# Interface edits to an 84-residue minibinder against a protein adenylyltransferase

The target is a protein adenylyltransferase.

Target sequence: MATEDISTRLAQLKPKLEQEYPISELGIFGSYARGEQQPDSDLDILVAFDKPVTLFDLVRLENELTEELGIEVDLVTKDSLKPRVESRVRDDLVML

Starting binder sequence: SNEERLEEIEEELEEVFDEIEDESPEEQAEILKDFFERKFEELGLEKFEDFVDVELLAPVIEKYSRKRFIRLLMMMVRTIMRMQ

Structure prediction before any mutation:
């Protein structure tokens, strides 16, 4: 699936997700953002929350995204990025 | 600092998983519950059970790789620590 199609679908999902989860930022990074994905590549999605979330919120969100997009989603919170990785993520990031 | 505390928790969690890897998902869930209850108390955080339903933890353990499961747990803990 092409990056533009994934970005469009995720942007269409964003309003619903923001009603269900305290999401403040949502974006795509990694191989899909660069157009370098392989058939078995996970889709890297960056998320930020403005309230605490439960383990099950994270699991549910990741599963919902996987089901809606048809690609295994690797959900990563913005505050979990180490500085060196954060710089590389920012270079790739497609913000929605 | 919070970052040092998070790194220590993650390292201890990896060690716990090494010790319990042969246990059933249900037993692993109970051991992890006890681990995090102690850690949350040490950190002065809200009760672990407010953020994790232990009865549902075993299916999550069974579904996810150890690496992914630990990442999910640490992402949750980080959001809680950042906002307290």
């Amino acid at each position: 699936m092409a990056t533009e199609d994934i970005s469009t679908r995720l942007a269409q999902l964003k309003p619903k997700l923001e009603q269900e989860y305290p999401i403040s930022e949502l974006g795509i990074f990694g191989s899909y953002a660069r157009g370098e994905q392989q058939p078995d590549s996970d889709l890297d999605i960056l998320v930020a929350f403005d309230k605490p979330v439960t383990l099950f919120d994270l699991v549910r969100l990741e599963n919902e995204l996987t089901e809606e997009l048809g690609i295994e989603v690797d959900l990563v919170t913005k505050d979990s990025l180490k500085p060196r990785v954060e710089s590389r993520v920012r270079d790739d990031l497609v913000m929605l | 600092s919070n970052e040092e505390r998070l790194e220590e928790i993650e390292e201890e969690l990896e060690e716990v998983f090494d010790e319990i890897e042969d246990e059933s998902p249900e037993e692993q869930a109970e051991i992890l519950k006890d681990f995090f209850e102690r850690k949350f108390e040490e950190l002065g955080l809200e009760k672990f059970e407010d953020f994790v339903d232990v009865e549902l933890l075993a299916p999550v353990i069974e579904k996810y790789s150890r690496k992914r499961f630990i990442r999910l747990l640490m992402m949750m803990v980080r959001t809680i620590m950042r906002m307290q």

All structures and outcomes described here come from computation, and none is an experimental measurement.

## Trial 1: F51N and D53S

Under the F51N and D53S variant, interaction with the target is predicted to be disfavoured. In the starting binder, loop residue F51 rests on target T54 and shares a backbone hydrogen bond with target L55, while binder D53 lies against target F56. N51 keeps only the contact with target T54, and S53 finds no stable partner. The smaller side chains may anchor the loop less well. The starting design remains the current lead.

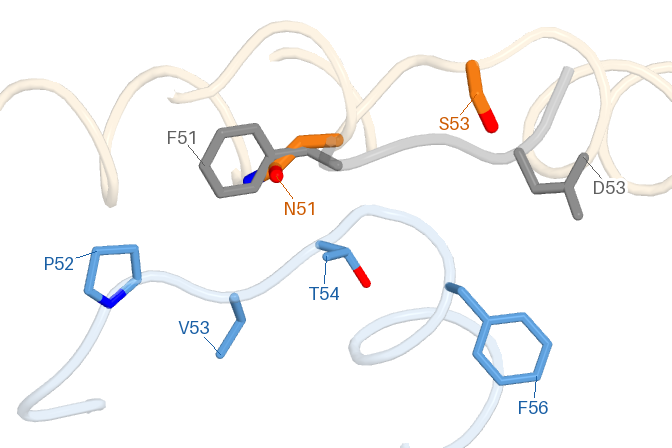
F51N and D53S near target P52, V53, T54 and F56, with old side chains in gray, new ones in orange and target residues in blue. The close-ups each come from a single predicted structure, whose polar contacts are dashed; the text follows the consensus of the predictions, so the two can differ.

## Trial 2: F51L and L72F

With F51L and L72F, predicted target engagement is greatly reduced relative to the current lead. Binder L72, in helix 4, originally grazes target L55, L58, V59 and E62. The variant cannot be placed reliably on the target, so contacts cannot show whether removing one ring or adding the other is responsible.

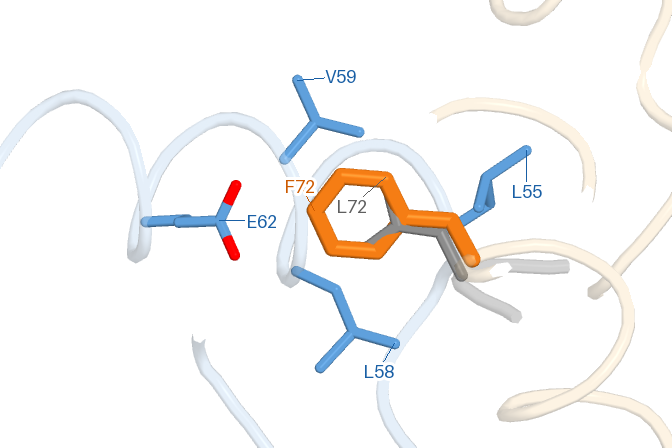
L72F beside target L55, L58, V59 and E62.

## Trial 3: R78H and T79Y

R78H and T79Y together weaken predicted binding. In binder helix 4, H78 still touches target D79 and S80 but lacks arginine's hydrogen bond to the target D79 backbone. Y79 bonds to the backbone of target K51 instead of V53, and binder R82 and M83 lose contacts nearby. Disturbed backbone bonding at either edited site could explain the decline.

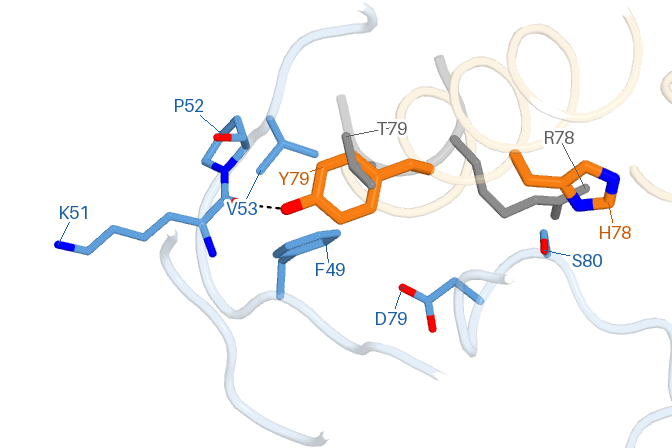
T79Y and R78H beside target F49, K51, P52, V53, D79 and S80.

## Trial 4: R68K

When R68K is put into the binder, predicted affinity for the target rises. This helix 4 position forms salt bridges with target E62 and D74 before and after the edit, so lysine still complements the acidic pair. Arginine's hydrogen bond to the target L75 backbone disappears, as does the bond between binder Y64 and target N63, and the contacts leave the gain unexplained. R68K is carried forward.

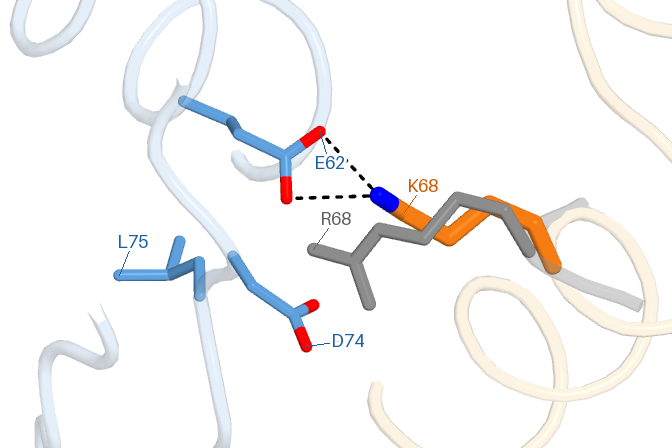
R68K beside target E62, D74 and L75.

## Trial 5: I80V and M83H

Under the I80V and M83H variant, interaction with the target is expected to be favoured. Near the end of binder helix 4, V80 only brushes target P52, as isoleucine does. H83 retains methionine's packing against target D50, K51 and P52, and hydrogen bonds to the backbone of target F49. That bond may supply the gain, although neither edit is tested alone. Both join the current lead.

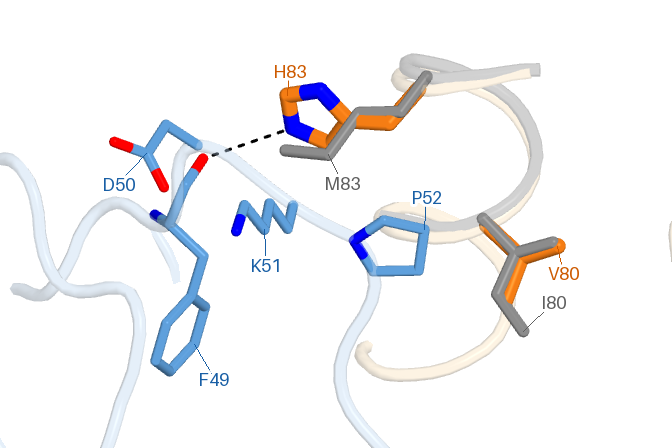
M83H and I80V beside target F49, D50, K51 and P52.

## Trial 6: L57F and L73F

With L57F and L73F, modelled engagement falls far below that of the current lead. F57, in binder helix 3, gains packing against target F56, but F73, in helix 4, largely loses leucine's contact with target L55. Binder T79 also loses its packing and hydrogen bond with target V53. The bulkier rings may shift how the helices sit.

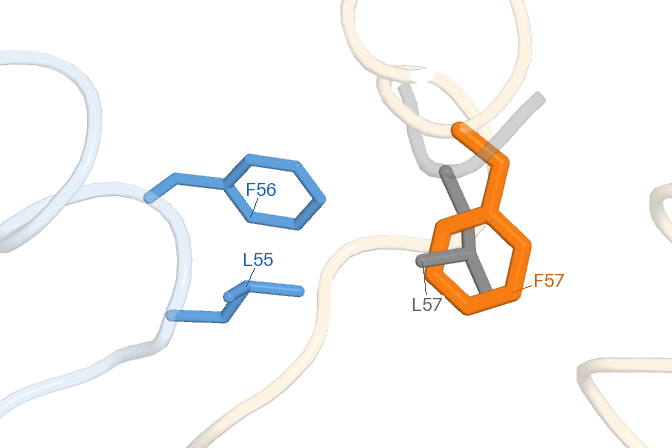
L57F beside target L55 and F56.

## Trial 7: F51W and Y64N

F51W and Y64N are predicted to weaken binding. W51 keeps the backbone bond to target L55 but no longer packs against target P52 and T54. In another binder loop, N64 trades tyrosine's contact with target V59 for a hydrogen bond to target N63. Binder T79 again releases target V53. New polar contacts apparently fail to offset these losses.

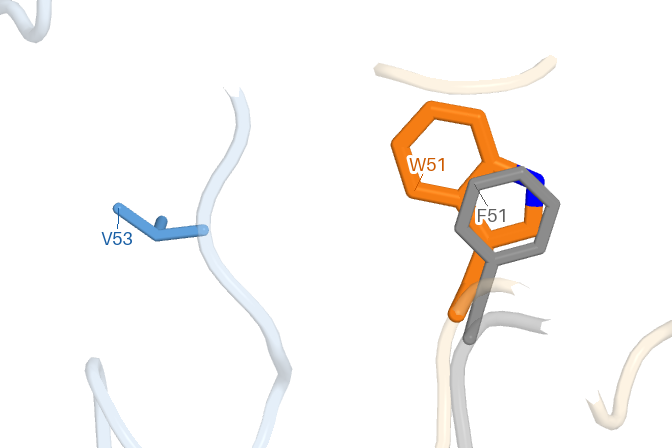
F51W near target V53, with the old binder laid onto the new pose.

## Trial 8: F51M and M75L

When F51M and M75L are introduced, computed affinity falls. Binder M51 preserves phenylalanine's contacts and adds target V53. Binder L75, in helix 4, gives up target V76, keeps T77 and reaches target F49, L58 and L75. These broader contacts do not account for the decline.

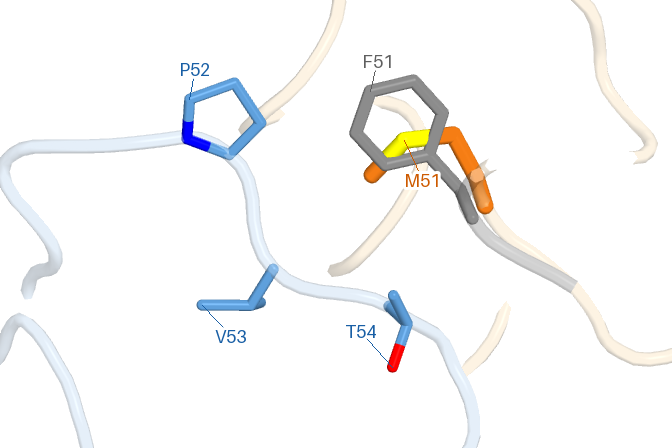
F51M beside target P52, V53 and T54.

## Trial 9: T79L

Under the T79L variant, predicted interaction with the target is essentially unaffected. Binder T79 packs against target V53 and hydrogen bonds to its backbone. Leucine, which has no hydroxyl, rests on target F49 instead, and binder H83 loses its bond to that residue. Hydrophobic packing may balance the lost bonds here. The current lead keeps threonine.

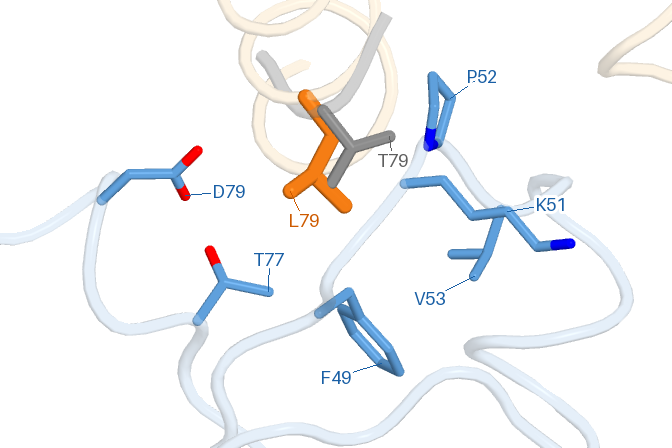
T79L among target F49, K51, P52, V53, T77 and D79.

## Trial 10: V52A and K68E

With V52A and K68E, predicted engagement is sharply reduced. In the current lead, loop residue V52 touches target L55 and F56, and K68 pairs with target E62. The variant has no dependable bound structure. Alanine offers less hydrophobic surface and glutamate would face a like charge, so either edit could contribute.

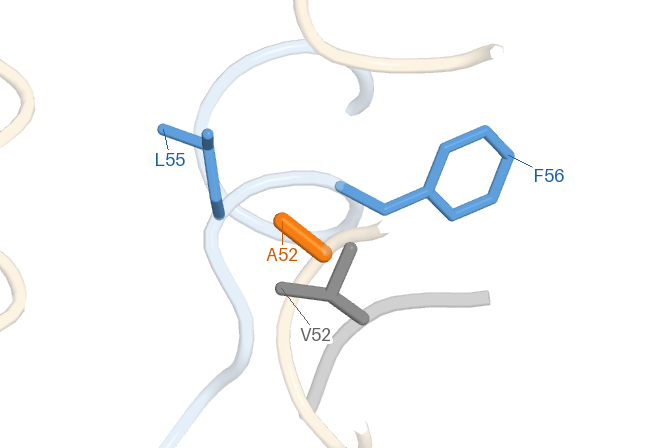
V52A beside target L55 and F56.

## Trial 11: L73D and V80F

L73D and V80F together improve predicted binding. Where valine only grazes target P52, F80 packs against both P52 and V53, plausibly because its ring reaches farther across the target loop. D73 largely withdraws from target L55, which also loses its contacts with binder F51 and V52 but gains binder F69 and L72. The separate contributions are unresolved, and both edits enter the current lead.

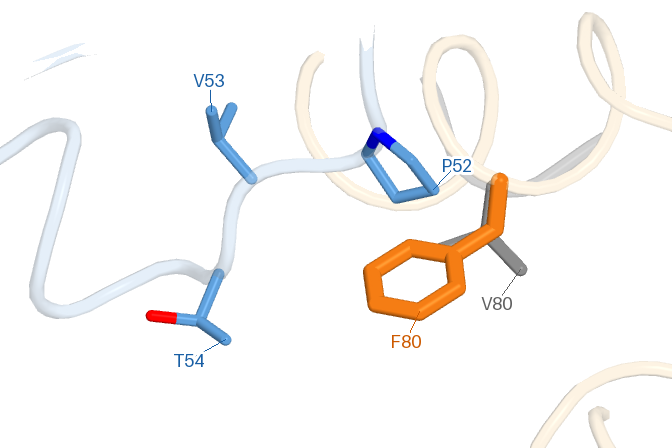
V80F beside target P52, V53 and T54.

## Trial 12: T79L

When T79L is put into this new lead, predicted affinity falls steeply. Binder T79 now packs against target P52 and V53 while bonding to the V53 backbone, and the leucine variant yields no reliable pose. The same edit is neutral in trial 9, so its effect depends on the surrounding sequence. One possibility is that neighbouring binder F80 leaves leucine too little room.

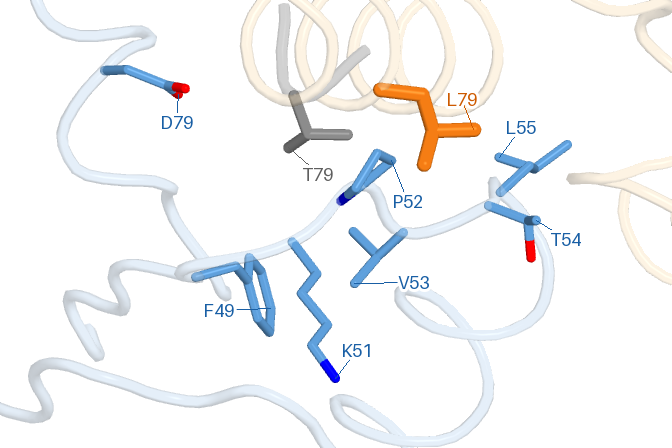
T79L near target F49, P52, V53 and T54, with the variant laid onto the earlier design's pose.

## Trial 13: L56Y and P59I

Under the L56Y and P59I variant, interaction is predicted to be strongly disfavoured. In binder helix 3, L56 lies against target F56, whereas P59 has no lasting target contact. The variant's placement is too uncertain to interpret. Tyrosine might fit poorly, or replacing proline might alter the helix's shape.

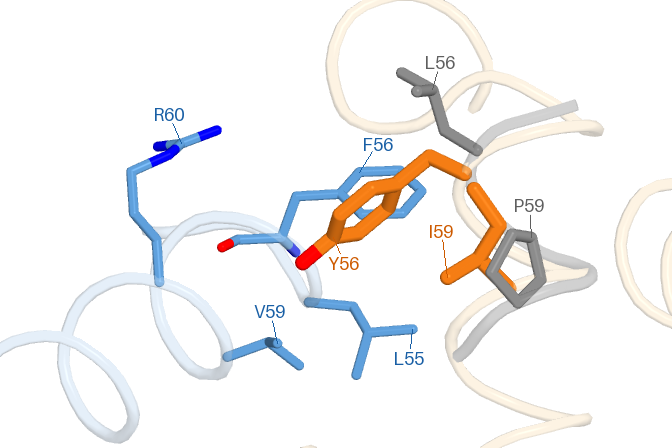
L56Y and P59I near target L55, F56, V59 and R60, with the variant laid onto the earlier design's pose.

## Trial 14: L56Y and T79L

With L56Y and T79L, computed engagement is much lower than in the current lead. Binder Y56 maintains the contact with target F56. L79 packs against target F49 and P52 but loses threonine's hold on target V53. Trial 12 shows that T79L alone can produce a large decline, so the effect of L56Y remains unclear.

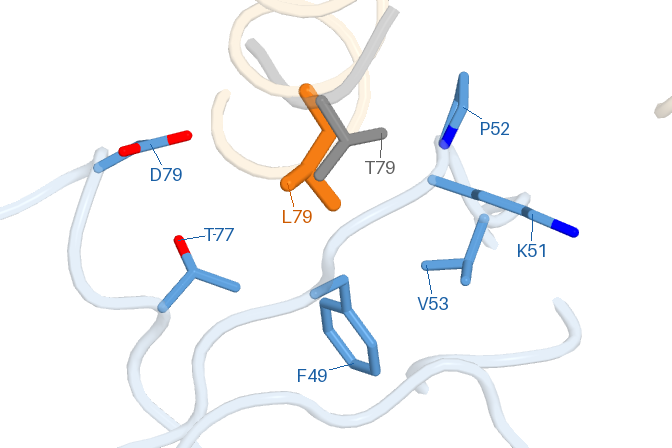
T79L beside target F49, K51, P52, V53, T77 and D79.

## Trial 15: T79L and F80V

T79L and F80V greatly weaken modelled binding. Both binder positions give up their packing against target P52 and V53, and the hydrogen bond to the V53 backbone is lost. Target L55 regains binder F51 and V52 but loses F69 and L72. A smaller neighbour thus fails to rescue leucine, suggesting that crowding by F80 is not the whole explanation and that the grip on this target loop matters.

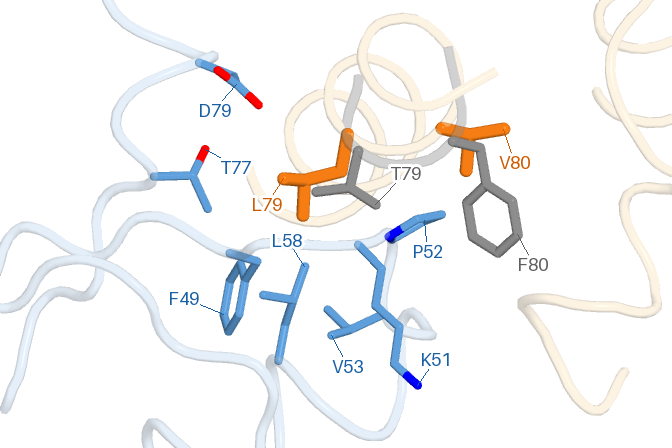
T79L and F80V near target F49, K51, P52 and V53.

## Trial 16: L57H and R78K

When L57H and R78K are introduced, expected affinity drops sharply. In binder helix 3, the more polar H57 contacts target L55 instead of F56, and binder V60 also leaves target F56. K78 hydrogen bonds to the backbone of target S80 instead of D79. Either uncovering the aromatic ring or moving the bond could be costly.

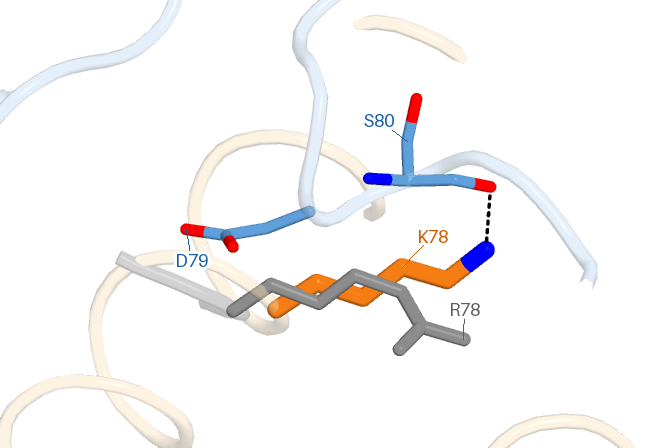
R78K beside target D79 and S80.

## Trial 17: R78A

Under the R78A variant, interaction is predicted to be disfavoured. Alanine still touches target D79 and S80, but the hydrogen bond to the D79 backbone is gone, and a new salt bridge from binder R82 to target D79 does not make up the difference. As histidine and lysine also miss this bond, arginine's reach and hydrogen-bonding geometry probably matter here.

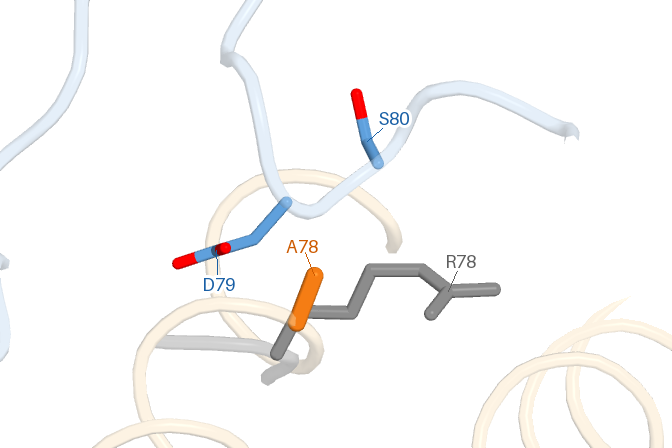
R78A beside target D79 and S80.

## Trial 18: L56F and L72F

With L56F and L72F, predicted engagement is comparable to that of the current lead. Binder F56 keeps target F56 and adds target L55 and V59, while binder F72 extends from target L55 to L58, V59 and E62. Binder V60 loses target F56, and binder K63 loses its bond to target N63, perhaps cancelling the added packing. Neither edit is carried forward.

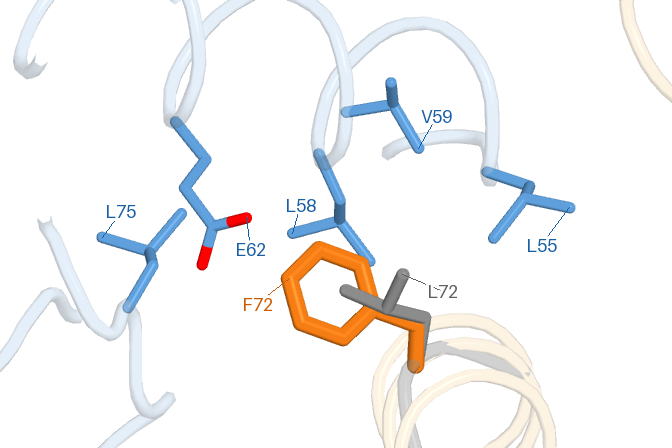
L72F beside target L55, L58, V59, E62 and L75.

## Final design and target preferences

The best design is that of trial 11, which carries R68K, L73D, I80F (by way of valine) and M83H. Its predicted binding is far better than that of the starting design, and its interface is modelled with confidence.

Final binder sequence: SNEERLEEIEEELEEVFDEIEDESPEEQAEILKDFFERKFEELGLEKFEDFVDVELLAPVIEKYSRKKFIRLDMMMVRTFMRHQ

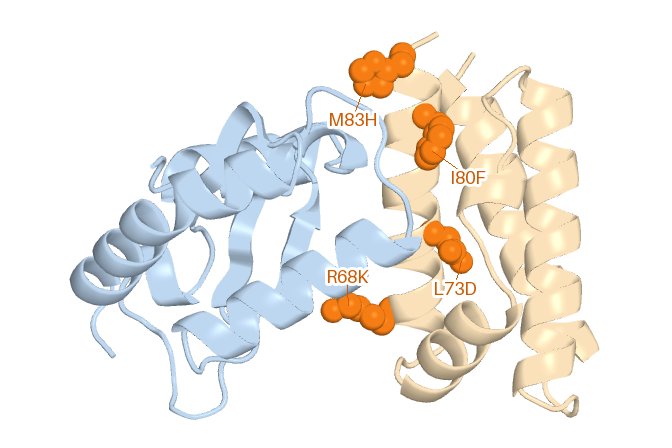
The final complex, with the target in pale blue, the binder in pale orange and side chains that differ from the start as orange spheres.

The predictions favour a binder whose helix 4 carries most of the interface. Positive side chains at binder 68 and 71 meet the acidic patch of target E62 and D74, with lysine preferred to arginine at 68. Arginine at binder 78 and threonine at 79 bond to the target backbone at D79 and V53, respectively. Phenylalanine at binder 80 and histidine at 83 cover target D50 to V53, although each is supported only as part of a paired edit.

Hydrophobic side chains supply most of the rest. Binder F69, L72 and M76 cover target L55, binder V52, L56, L57 and V60 surround target F56, and binder M75 lies on target V76 and T77. Binder F51 rests on target T54, and every variant replacing it fares worse, though always alongside a second edit.

The predictions argue against removing binder R78 or placing leucine at 79 in the final sequence. Less directly, they discourage negative charge at binder 68 and replacing leucine at 57 with histidine or phenylalanine. They also give no reason to add bulk simply to make more contacts, since broader packing can leave modelled binding unchanged or weaker.